Antibody variants against an acidic loop and neighbouring helices of a bacterial CoA-binding protein

This site on a bacterial CoA-binding protein posed a mixed chemical problem. A loop rich in aspartate lay beside helices bearing nonpolar, polar and basic side chains, so an antibody Fv had to accommodate charged groups and hydrophobic surface together. All structures and effects on binding were computed with a model, and none was measured.

Target sequence: MQHNNSAPSIATDDELREVLAAARMIAVIGLSDDVDRPSYGVAQYLQRQGYRIIPVNPEISTVLGEPAYPDLLSVPDAVDIVDIFRRSSAVSGHVDEVIEKGAKLIWMQLGVRDDAAADRARRAGIPVITNRCLAVEHNRLVRWRR

Starting design: VH: QVQLQQSDAELVKPGASVKISCKASGYEDEFGNMHWVKQKPEQGLEWIGYIQMFFGDTKYNEKFKGKATLTADKSSSTAYMQLNSLTSEDSAVYFCKMSEGSYWGQGTTLTVSS VL: DIVMTQSQKFMSTSLGNRVSVTCKASQNVGRKYAWFQQKPGQSPKTLIYSKQSRQSGVPDRFTGSGSGTDFTLTINNVQSEDLAEYFCQQYVNSPSTFGGGTKLEIK

Here is the predicted structure of the unmutated complex.
Amino acid sequence: MQHNNSAPSIATDDELREVLAAARMIAVIGLSDDVDRPSYGVAQYLQRQGYRIIPVNPEISTVLGEPAYPDLLSVPDAVDIVDIFRRSSAVSGHVDEVIEKGAKLIWMQLGVRDDAAADRARRAGIPVITNRCLAVEHNRLVRWRR
Amino acid sequence: QVQLQQSDAELVKPGASVKISCKASGYEDEFGNMHWVKQKPEQGLEWIGYIQMFFGDTKYNEKFKGKATLTADKSSSTAYMQLNSLTSEDSAVYFCKMSEGSYWGQGTTLTVSS
Amino acid sequence: DIVMTQSQKFMSTSLGNRVSVTCKASQNVGRKYAWFQQKPGQSPKTLIYSKQSRQSGVPDRFTGSGSGTDFTLTINNVQSEDLAEYFCQQYVNSPSTFGGGTKLEIK
Repeated sequence: MQHNNSAPSIATDDELREVLAAARMIAVIGLSDDVDRPSYGVAQYLQRQGYRIIPVNPEISTVLGEPAYPDLLSVPDAVDIVDIFRRSSAVSGHVDEVIEKGAKLIWMQLGVRDDAAADRARRAGIPVITNRCLAVEHNRLVRWRR
Repeated sequence: QVQLQQSDAELVKPGASVKISCKASGYEDEFGNMHWVKQKPEQGLEWIGYIQMFFGDTKYNEKFKGKATLTADKSSSTAYMQLNSLTSEDSAVYFCKMSEGSYWGQGTTLTVSS
Repeated sequence: DIVMTQSQKFMSTSLGNRVSVTCKASQNVGRKYAWFQQKPGQSPKTLIYSKQSRQSGVPDRFTGSGSGTDFTLTINNVQSEDLAEYFCQQYVNSPSTFGGGTKLEIK
């Protein structure tokens, strides 16, 4: 397999592990304040692992002790990973915001997929993971990180 | 469907500790929370806390911090609640409740008696 | 803590009637509340959860209404098997809290 196309990829566990170990700031689009929702559990885990969680959800003000922002572009901080918990039909707009703001990785959670949007992000130089859980992959790959 | 089976009733002396189990079957979701609820006769229901069954993250009602310790064994899909330094005020029925589907265990009666 | 108040501890009715069990929250909980039924000697059973949605397998005669601070569980066409205690719960803030319960008797 050639890796000389215009879209970056994360093809191996070692490559993914390196990205996860280097990241510090994770924006979570669609983070819910309901403790029983998957977005909350994933963010709670990642926060316990030492990541700074930046909630992006226009319908909440605070979750996990962090102020929430109505959209990604209103986030003042640089972000390393953008983790998306939205219906696949909403993904395209969020991806366009990530391309504008910049990030090192777009992560589309379980059941979240938009291949056209993912291709746009990759052509813009941002790797994309789809239909996987960030917290599950982190738990599997990263044993020395808190 | 999800089914929750709790450990048998316990009769224990004051000052002891007890560990109540709640085994989930039919559970395949990495995102489920197991909640624990206390019910004393005539005093209604009190939320104790939850544990996230896959990651082990917990949240406690402040009233129960130090009294209750929640753990889980994800390989057996079993949650545990340990209650420490038991007194007669801990005599109650304790329920587990899986967040997804809102299913309840059958309850475990704890009697703390001299 | 958010206090959930069920002002009626006991209610009595006849078969076929319509009854309303009420619950008040000390703070705005929006639509993040639930209703449970508990028959003597049994564990609670969820009736209403998640934006006033009836749980699967719960008869249509159970409905939830209200938001903010005032909530009602309505039981239409009361049946003999509805003899139970009914609890409200909020799950917007930690700790999650329950109402004190309303015991429904059927003559």

Numbering is sequential along each chain. Antibody residues are marked heavy or light, and residues without a chain label belong to the target.

In the starting design, heavy Asn33, heavy His35 and light Tyr49 hydrogen-bonded to Asp36 of the loop, and light Lys32 formed a salt bridge with Asp33. Heavy Phe31, in CDR-H1, lay against Leu110 and Cys133. CDR-H2 covered the helices, with heavy Phe54 on Val136, heavy Phe55 on Tyr45, Ala135 and Val136, and heavy Asp57 paired with Arg48. This design was the first incumbent, the best so far, from which each variant was made and against which it was judged.

With heavy F31L/F55P, computed binding went down sharply. Heavy Leu31 kept Cys133 but lost Leu110. Heavy Pro55 only grazed Tyr45, giving up the phenylalanine's packing and its backbone hydrogen bond to Arg48. The pose shifted, and heavy Phe54 spread onto Ala135 and Asn139. The smaller side chains probably left the nonpolar surface poorly covered.

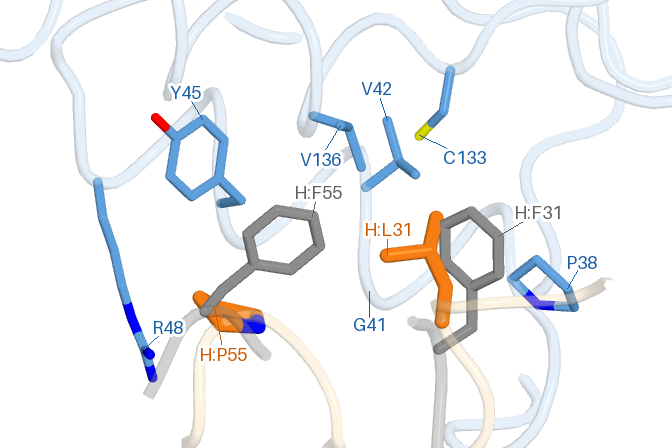
Heavy F55P/F31L near target Tyr45, Arg48, Cys133 and Val136, with old side chains in gray, new ones in orange and target residues in blue. Here and below, any dashes link polar atoms that lie close in one sampled model; the text follows the consensus of the predictions, so the two can differ.

Heavy F31Y/N33P/Y50W ranked worse. Heavy Tyr31 extended the old packing to Val136. Heavy Pro33 rested on Val35 and Asp36 but could not replace the asparagine's hydrogen bonds to Asp36 and the Val35 backbone. Heavy Trp50, in CDR-H2, kept Val35 and reached Tyr40 while losing a hydrogen bond to Gln44. The added packing apparently did not repay the lost polar contacts.

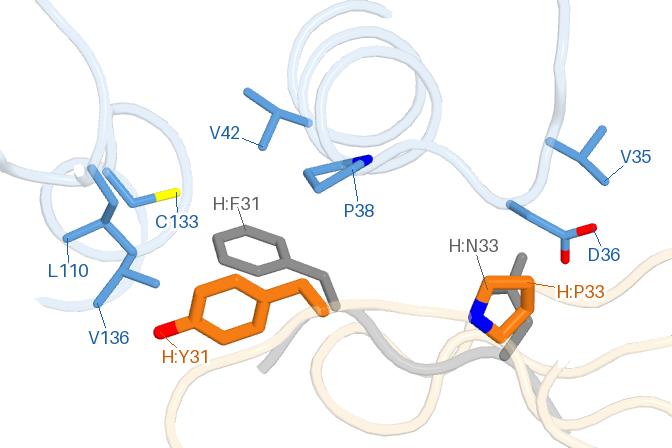
Heavy F31Y/N33P with target Val35, Asp36, Leu110, Cys133 and Val136.

Heavy F31N/N33D with light Y91D produced a large predicted loss. The complex could not be placed reliably, so the new contacts were unknown. Heavy Asn33 had bonded to Asp36, and light Tyr91, in CDR-L3, had brushed Asp34. Carboxylates at those positions would plausibly repel the loop, while heavy Asn31 would put a polar group against Leu110 and Cys133.

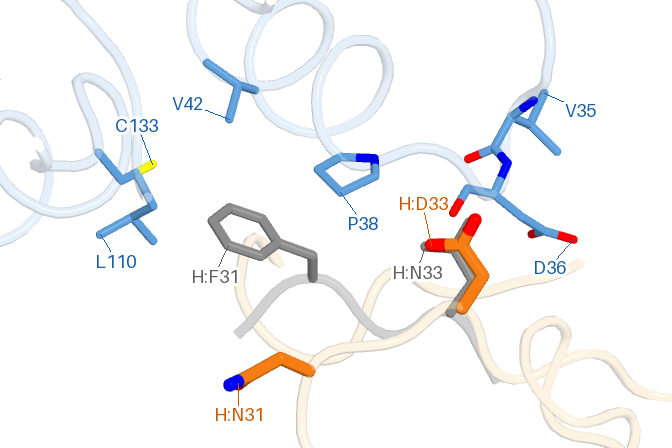
Heavy F31N/N33D laid onto the earlier design's pose, near target Val35, Asp36, Leu110 and Cys133.

Heavy F31W/F54W was expected to be a much weaker binder. Heavy Trp31 left Leu110 and lay against Pro38, Gly41, Val42 and Cys133, while heavy Trp54 simply stayed on Val136. Heavy Tyr50 lost its bond to Gln44, and heavy Asp57 stopped packing against Gln44 and Arg48. The bulkier rings may have displaced CDR-H2 from that helix.

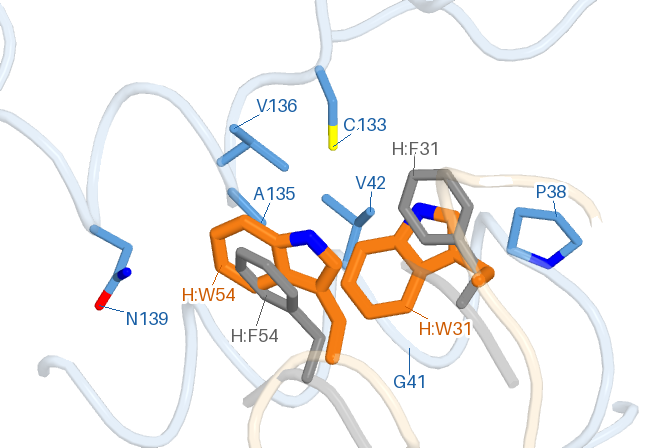
Heavy F31W/F54W with target Pro38, Gly41, Val42, Cys133 and Val136.

Predicted binding was reduced by heavy D57E/K59Y with light Y49I. Heavy Glu57 kept the salt bridge to Arg48 and also reached Arg143, ceding the packing on Gln44 and Arg48 to heavy Tyr59. The hydrogen bonds from heavy Lys59 to Tyr40 and from the framework residue light Tyr49 to Asp36 disappeared. The pose shifted and other hydrogen bonds formed, leaving no single evident cause for the loss.

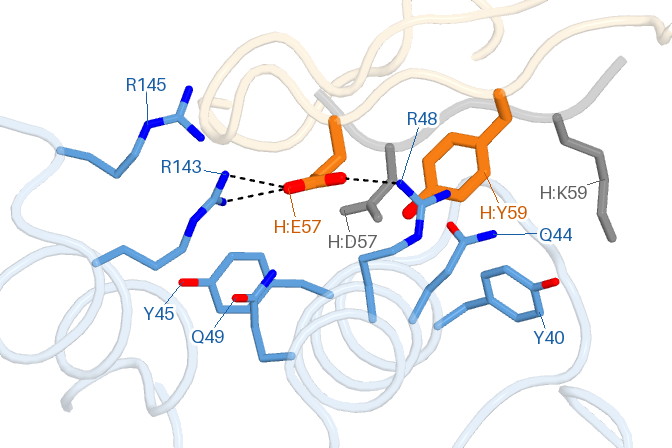
Heavy D57E/K59Y with target Tyr40, Gln44, Arg48 and Arg143.

Heavy F31I/N33D with light Y49E/Y91L ranked far worse. No dependable pose emerged. Heavy Asp33 and light Glu49 each replaced a hydrogen-bond partner of Asp36 with a like charge, again suggesting repulsion. The effects of the aliphatic replacements for heavy Phe31 and light Tyr91 could not be separated from this.

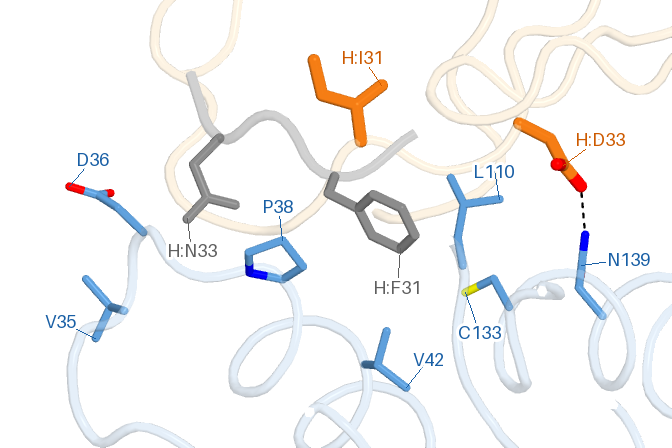
Heavy F31I/N33D with target Val35, Asp36, Leu110 and Cys133.

Heavy E28T/F31M/D57F with light S96R gave a predicted gain and became the incumbent. Heavy Met31 left Leu110 to settle against Pro38, Gly41, Val42 and Cys133. Tryptophan had touched the same residues, but a slender, flexible chain may have fitted them more easily. Heavy Phe57 gave up the Arg48 salt bridge and lay across Gln44, Tyr45 and Arg48, whose side chains offer flat or aliphatic surface to a ring. Light Arg96, in CDR-L3, formed a salt bridge with Asp36 where serine had made no lasting contact.

Heavy position 28 stayed out of contact. Elsewhere, light Lys51 paired with Glu59, heavy Tyr50 lost its bond to Gln44, and heavy Phe55 lost Val136 and its backbone bond to Arg48. The credit belonged to the changes as a set.

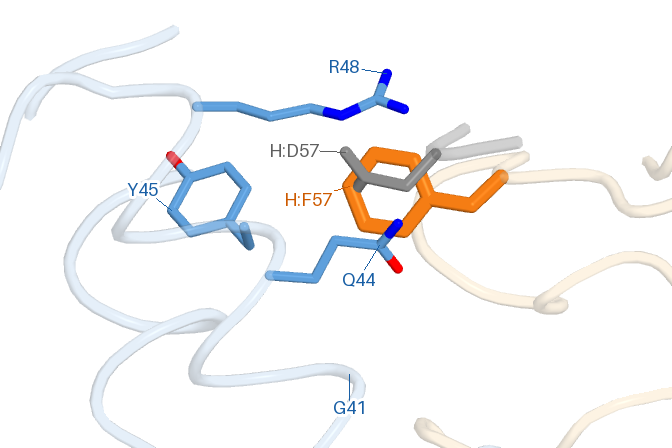
Heavy D57F with target Gly41, Gln44, Tyr45 and Arg48.

Computed binding went down with heavy M31F/Y50F. The restored heavy Phe31 touched Pro38, Leu110, Cys133 and Val136 but missed Gly41 and Val42. Heavy Phe50 sat on Val35 just as tyrosine had. This pointed toward methionine as the better fit at heavy position 31, although a cost from the missing hydroxyl could not be excluded.

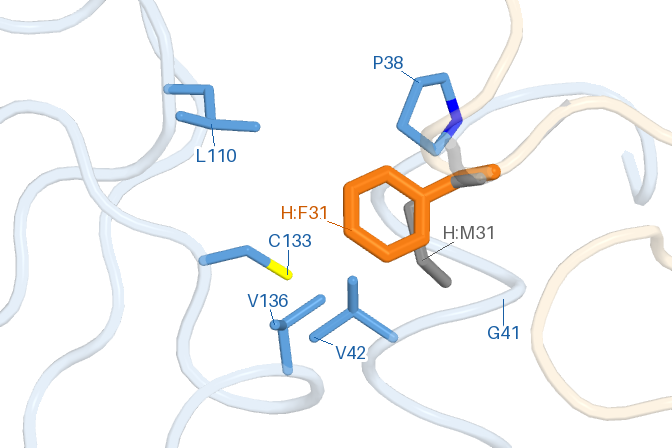
Heavy M31F with target Pro38, Gly41, Val42, Leu110, Cys133 and Val136.

Light K32R/Y91L/S94L ranked better and was carried forward. In CDR-L1, lysine had paired only with Asp33, whereas light Arg32 bridged Asp33 and Asp34 and packed against the latter. A broad guanidinium group is well suited to neighbouring carboxylates. Light Leu94, in CDR-L3, added nonpolar contact with Val35 that serine had lacked. These additions apparently outweighed the loss of light Tyr91's packing on Asp34 and of the salt bridge from light Lys51 to Glu59.

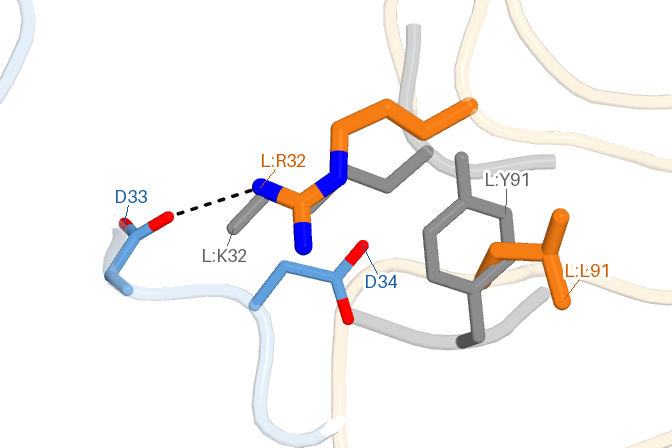
Light K32R/Y91L with target Asp33 and Asp34.

A large predicted loss followed heavy F55L with light R32Y. Heavy Phe55 had by then spanned Tyr45, Ala135 and Asn139, and leucine held only Tyr45, although heavy Phe54 picked up Asn139. Light Tyr32 made no stable contact in place of the salt bridges to Asp33 and Asp34. Either the thinner helix packing or the missing charge could have been responsible.

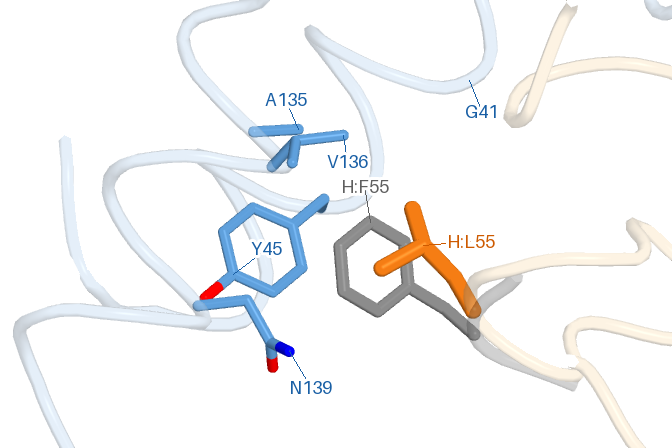
Heavy F55L with target Tyr45, Ala135, Val136 and Asn139.

Predicted binding was greatly reduced by heavy Y50M/F57G. Heavy Met50 preserved the contact with Val35, but heavy Gly57 had no side chain to cover Gln44, Tyr45 and Arg48. Removal of that ring was the likelier cause.

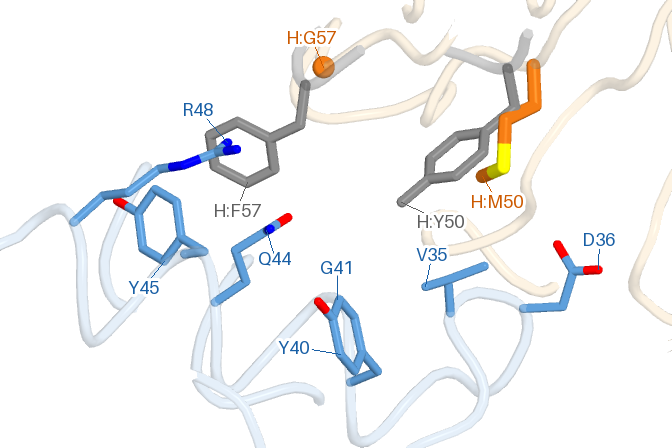
Heavy F57G/Y50M with target Val35, Gln44, Tyr45 and Arg48.

Heavy D29Q with light R32V/L91F sent computed binding down steeply. Heavy position 29 had no persistent contact before or after. Light Val32, short and uncharged, lost Asp33 and Asp34, while light Phe91 merely skimmed Asp34. Light Leu94 also came away from Val35, suggesting that the arginine had helped hold the light chain against the loop.

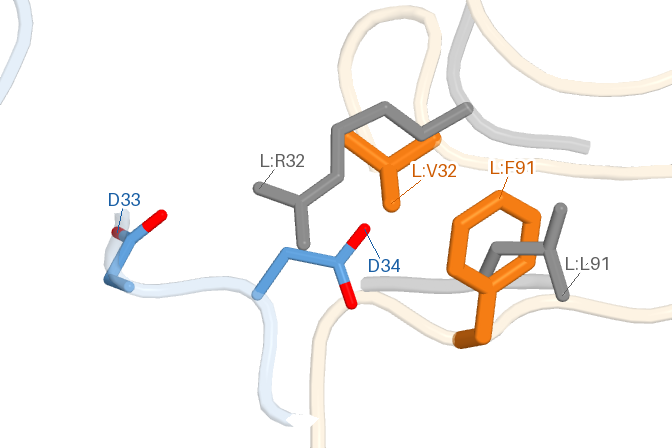
Light R32V/L91F with target Asp33 and Asp34.

Heavy H35Y/F54Y/F55L/S99H ranked far worse. Its pose was too uncertain to assign contacts. Heavy His35 and heavy Ser99, the latter in CDR-H3, had both met Asp36, and larger side chains may have crowded it. The variant also altered both phenylalanines that had covered Tyr45, Ala135, Val136 and Asn139.

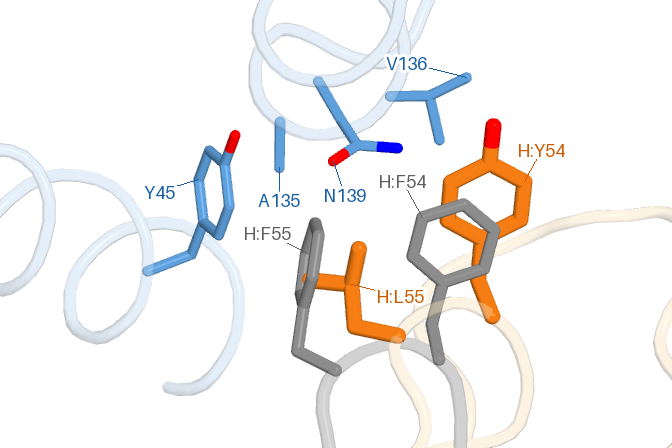
Heavy F55L/F54Y with target Tyr45, Ala135, Val136 and Asn139.

Heavy E30P/F57I with light G30N/L94S was expected to be a weaker binder. Heavy Pro30, in CDR-H1, reached Leu110, Cys133 and Val136, where glutamate had made no regular contact. However, heavy Ile57 kept Gln44 and Arg48 without reaching Tyr45, and light Ser94 let go of Val35. Light position 30 remained clear of the target. The packing lost seemed to matter more than the packing gained.

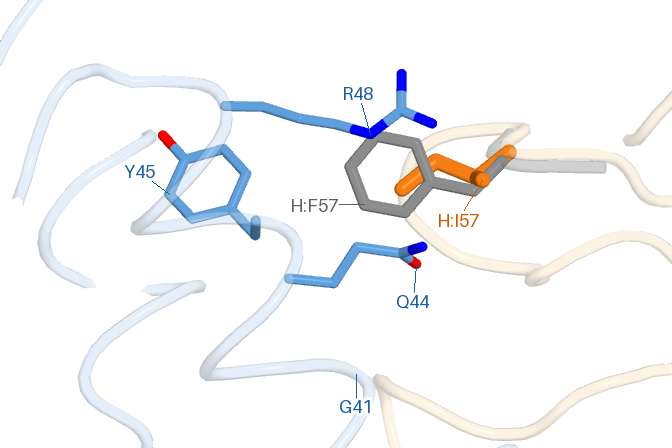
Heavy F57I with target Gln44, Tyr45 and Arg48.

For heavy F54D/F55Y with light R32G, the predicted loss was large. The model did not settle on a trustworthy arrangement. Heavy Asp54 introduced a charge where a ring had met Val136, heavy Tyr55 added a hydroxyl to the ring between the helices, and light Gly32 removed the partner of Asp33 and Asp34. Any of these could have contributed.

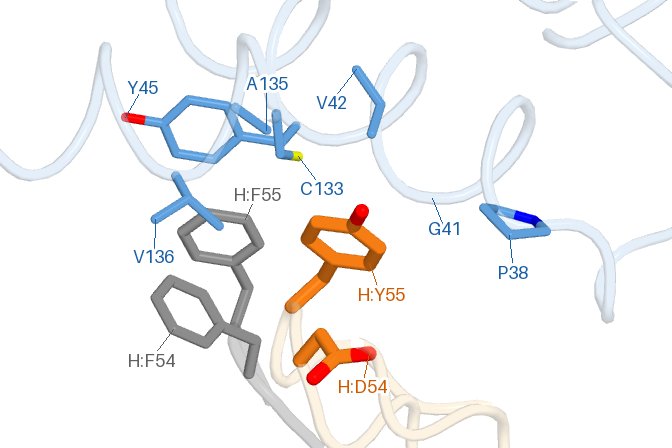
Heavy F55Y/F54D laid onto the earlier design's pose, near target Tyr45, Ala135 and Val136.

Predicted binding was improved by heavy E30P/G32V, which became the incumbent. Heavy Pro30 packed against Leu110 and Val136, this time with heavy Phe57 and light Leu94 intact. It thus covered nonpolar residues that glutamate had not engaged. Like the glycine before it, heavy Val32 had no sustained target contact. It may have stiffened CDR-H1, but the contacts did not reveal its contribution.

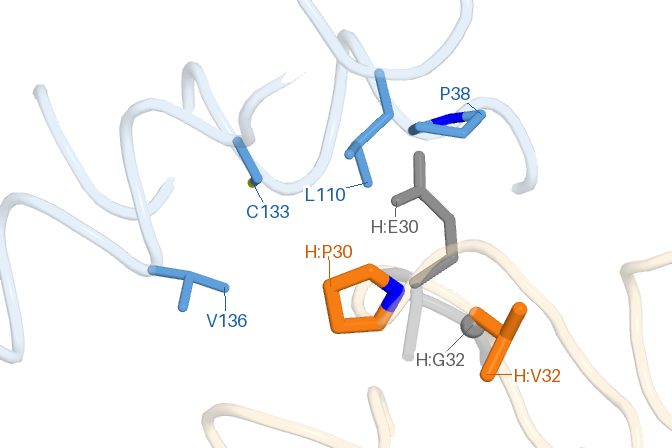
Heavy E30P/G32V with target Pro38, Leu110, Cys133 and Val136.

Heavy P30F/F55G with light R96L ranked far worse. Heavy Phe30 touched the same residues as proline. Heavy Gly55 vacated Tyr45, Ala135 and Asn139 and scarcely met Arg48, with heavy Phe54 partly filling in. Light Leu96 lost the arginine's salt bridges, which by then involved both Asp34 and Asp36, and light Leu94 slipped off Val35. Damage at both the helices and the loop probably explained the result.

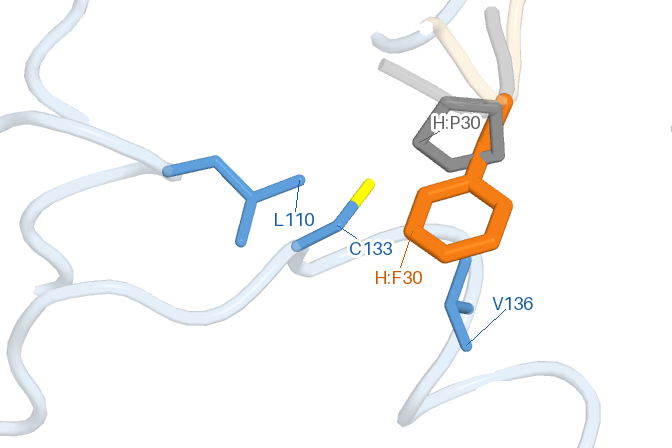
Heavy P30F with target Leu110, Cys133 and Val136.

The best design overall carried heavy E28T/E30P/F31M/G32V/D57F and light K32R/Y91L/S94L/S96R. It ranked far better than the starting design, and its interface was predicted with confidence.

Final design: VH: QVQLQQSDAELVKPGASVKISCKASGYTDPMVNMHWVKQKPEQGLEWIGYIQMFFGFTKYNEKFKGKATLTADKSSSTAYMQLNSLTSEDSAVYFCKMSEGSYWGQGTTLTVSS VL: DIVMTQSQKFMSTSLGNRVSVTCKASQNVGRRYAWFQQKPGQSPKTLIYSKQSRQSGVPDRFTGSGSGTDFTLTINNVQSEDLAEYFCQQLVNLPRTFGGGTKLEIK

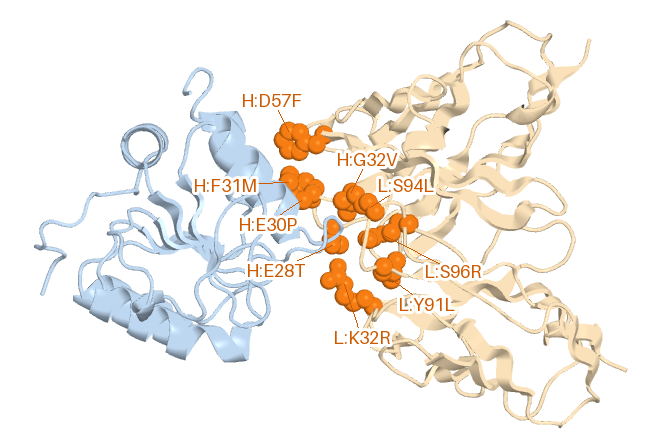
The whole final complex, with the target in pale blue, the binder in pale orange and side chains that differ from the start as orange spheres.

Although no change was tested alone, the predictions favored positive charge and hydrogen-bond donors at the acidic loop. Arginines at light positions 32 and 96 engaged Asp33, Asp34 and Asp36, heavy Asn33 and heavy His35 bonded to Asp36, and light Leu94 and heavy Tyr50 covered Val35. Toward the helices they favored nonpolar side chains of matching shape: flexible heavy Met31 against Pro38, Gly41, Val42, Cys133 and Ala135, compact heavy Pro30 on Leu110 and Val136, and phenylalanines at heavy positions 54, 55 and 57 across Gln44, Tyr45, Arg48, Ala135, Val136 and Asn139.

The predictions argued against carboxylates facing the acidic loop, neutral replacements for either arginine, aromatic bulk at heavy position 31 and smaller side chains at heavy positions 55 and 57. Every variant that replaced heavy Phe54, heavy Phe55 or heavy Asn33 ranked worse than its incumbent.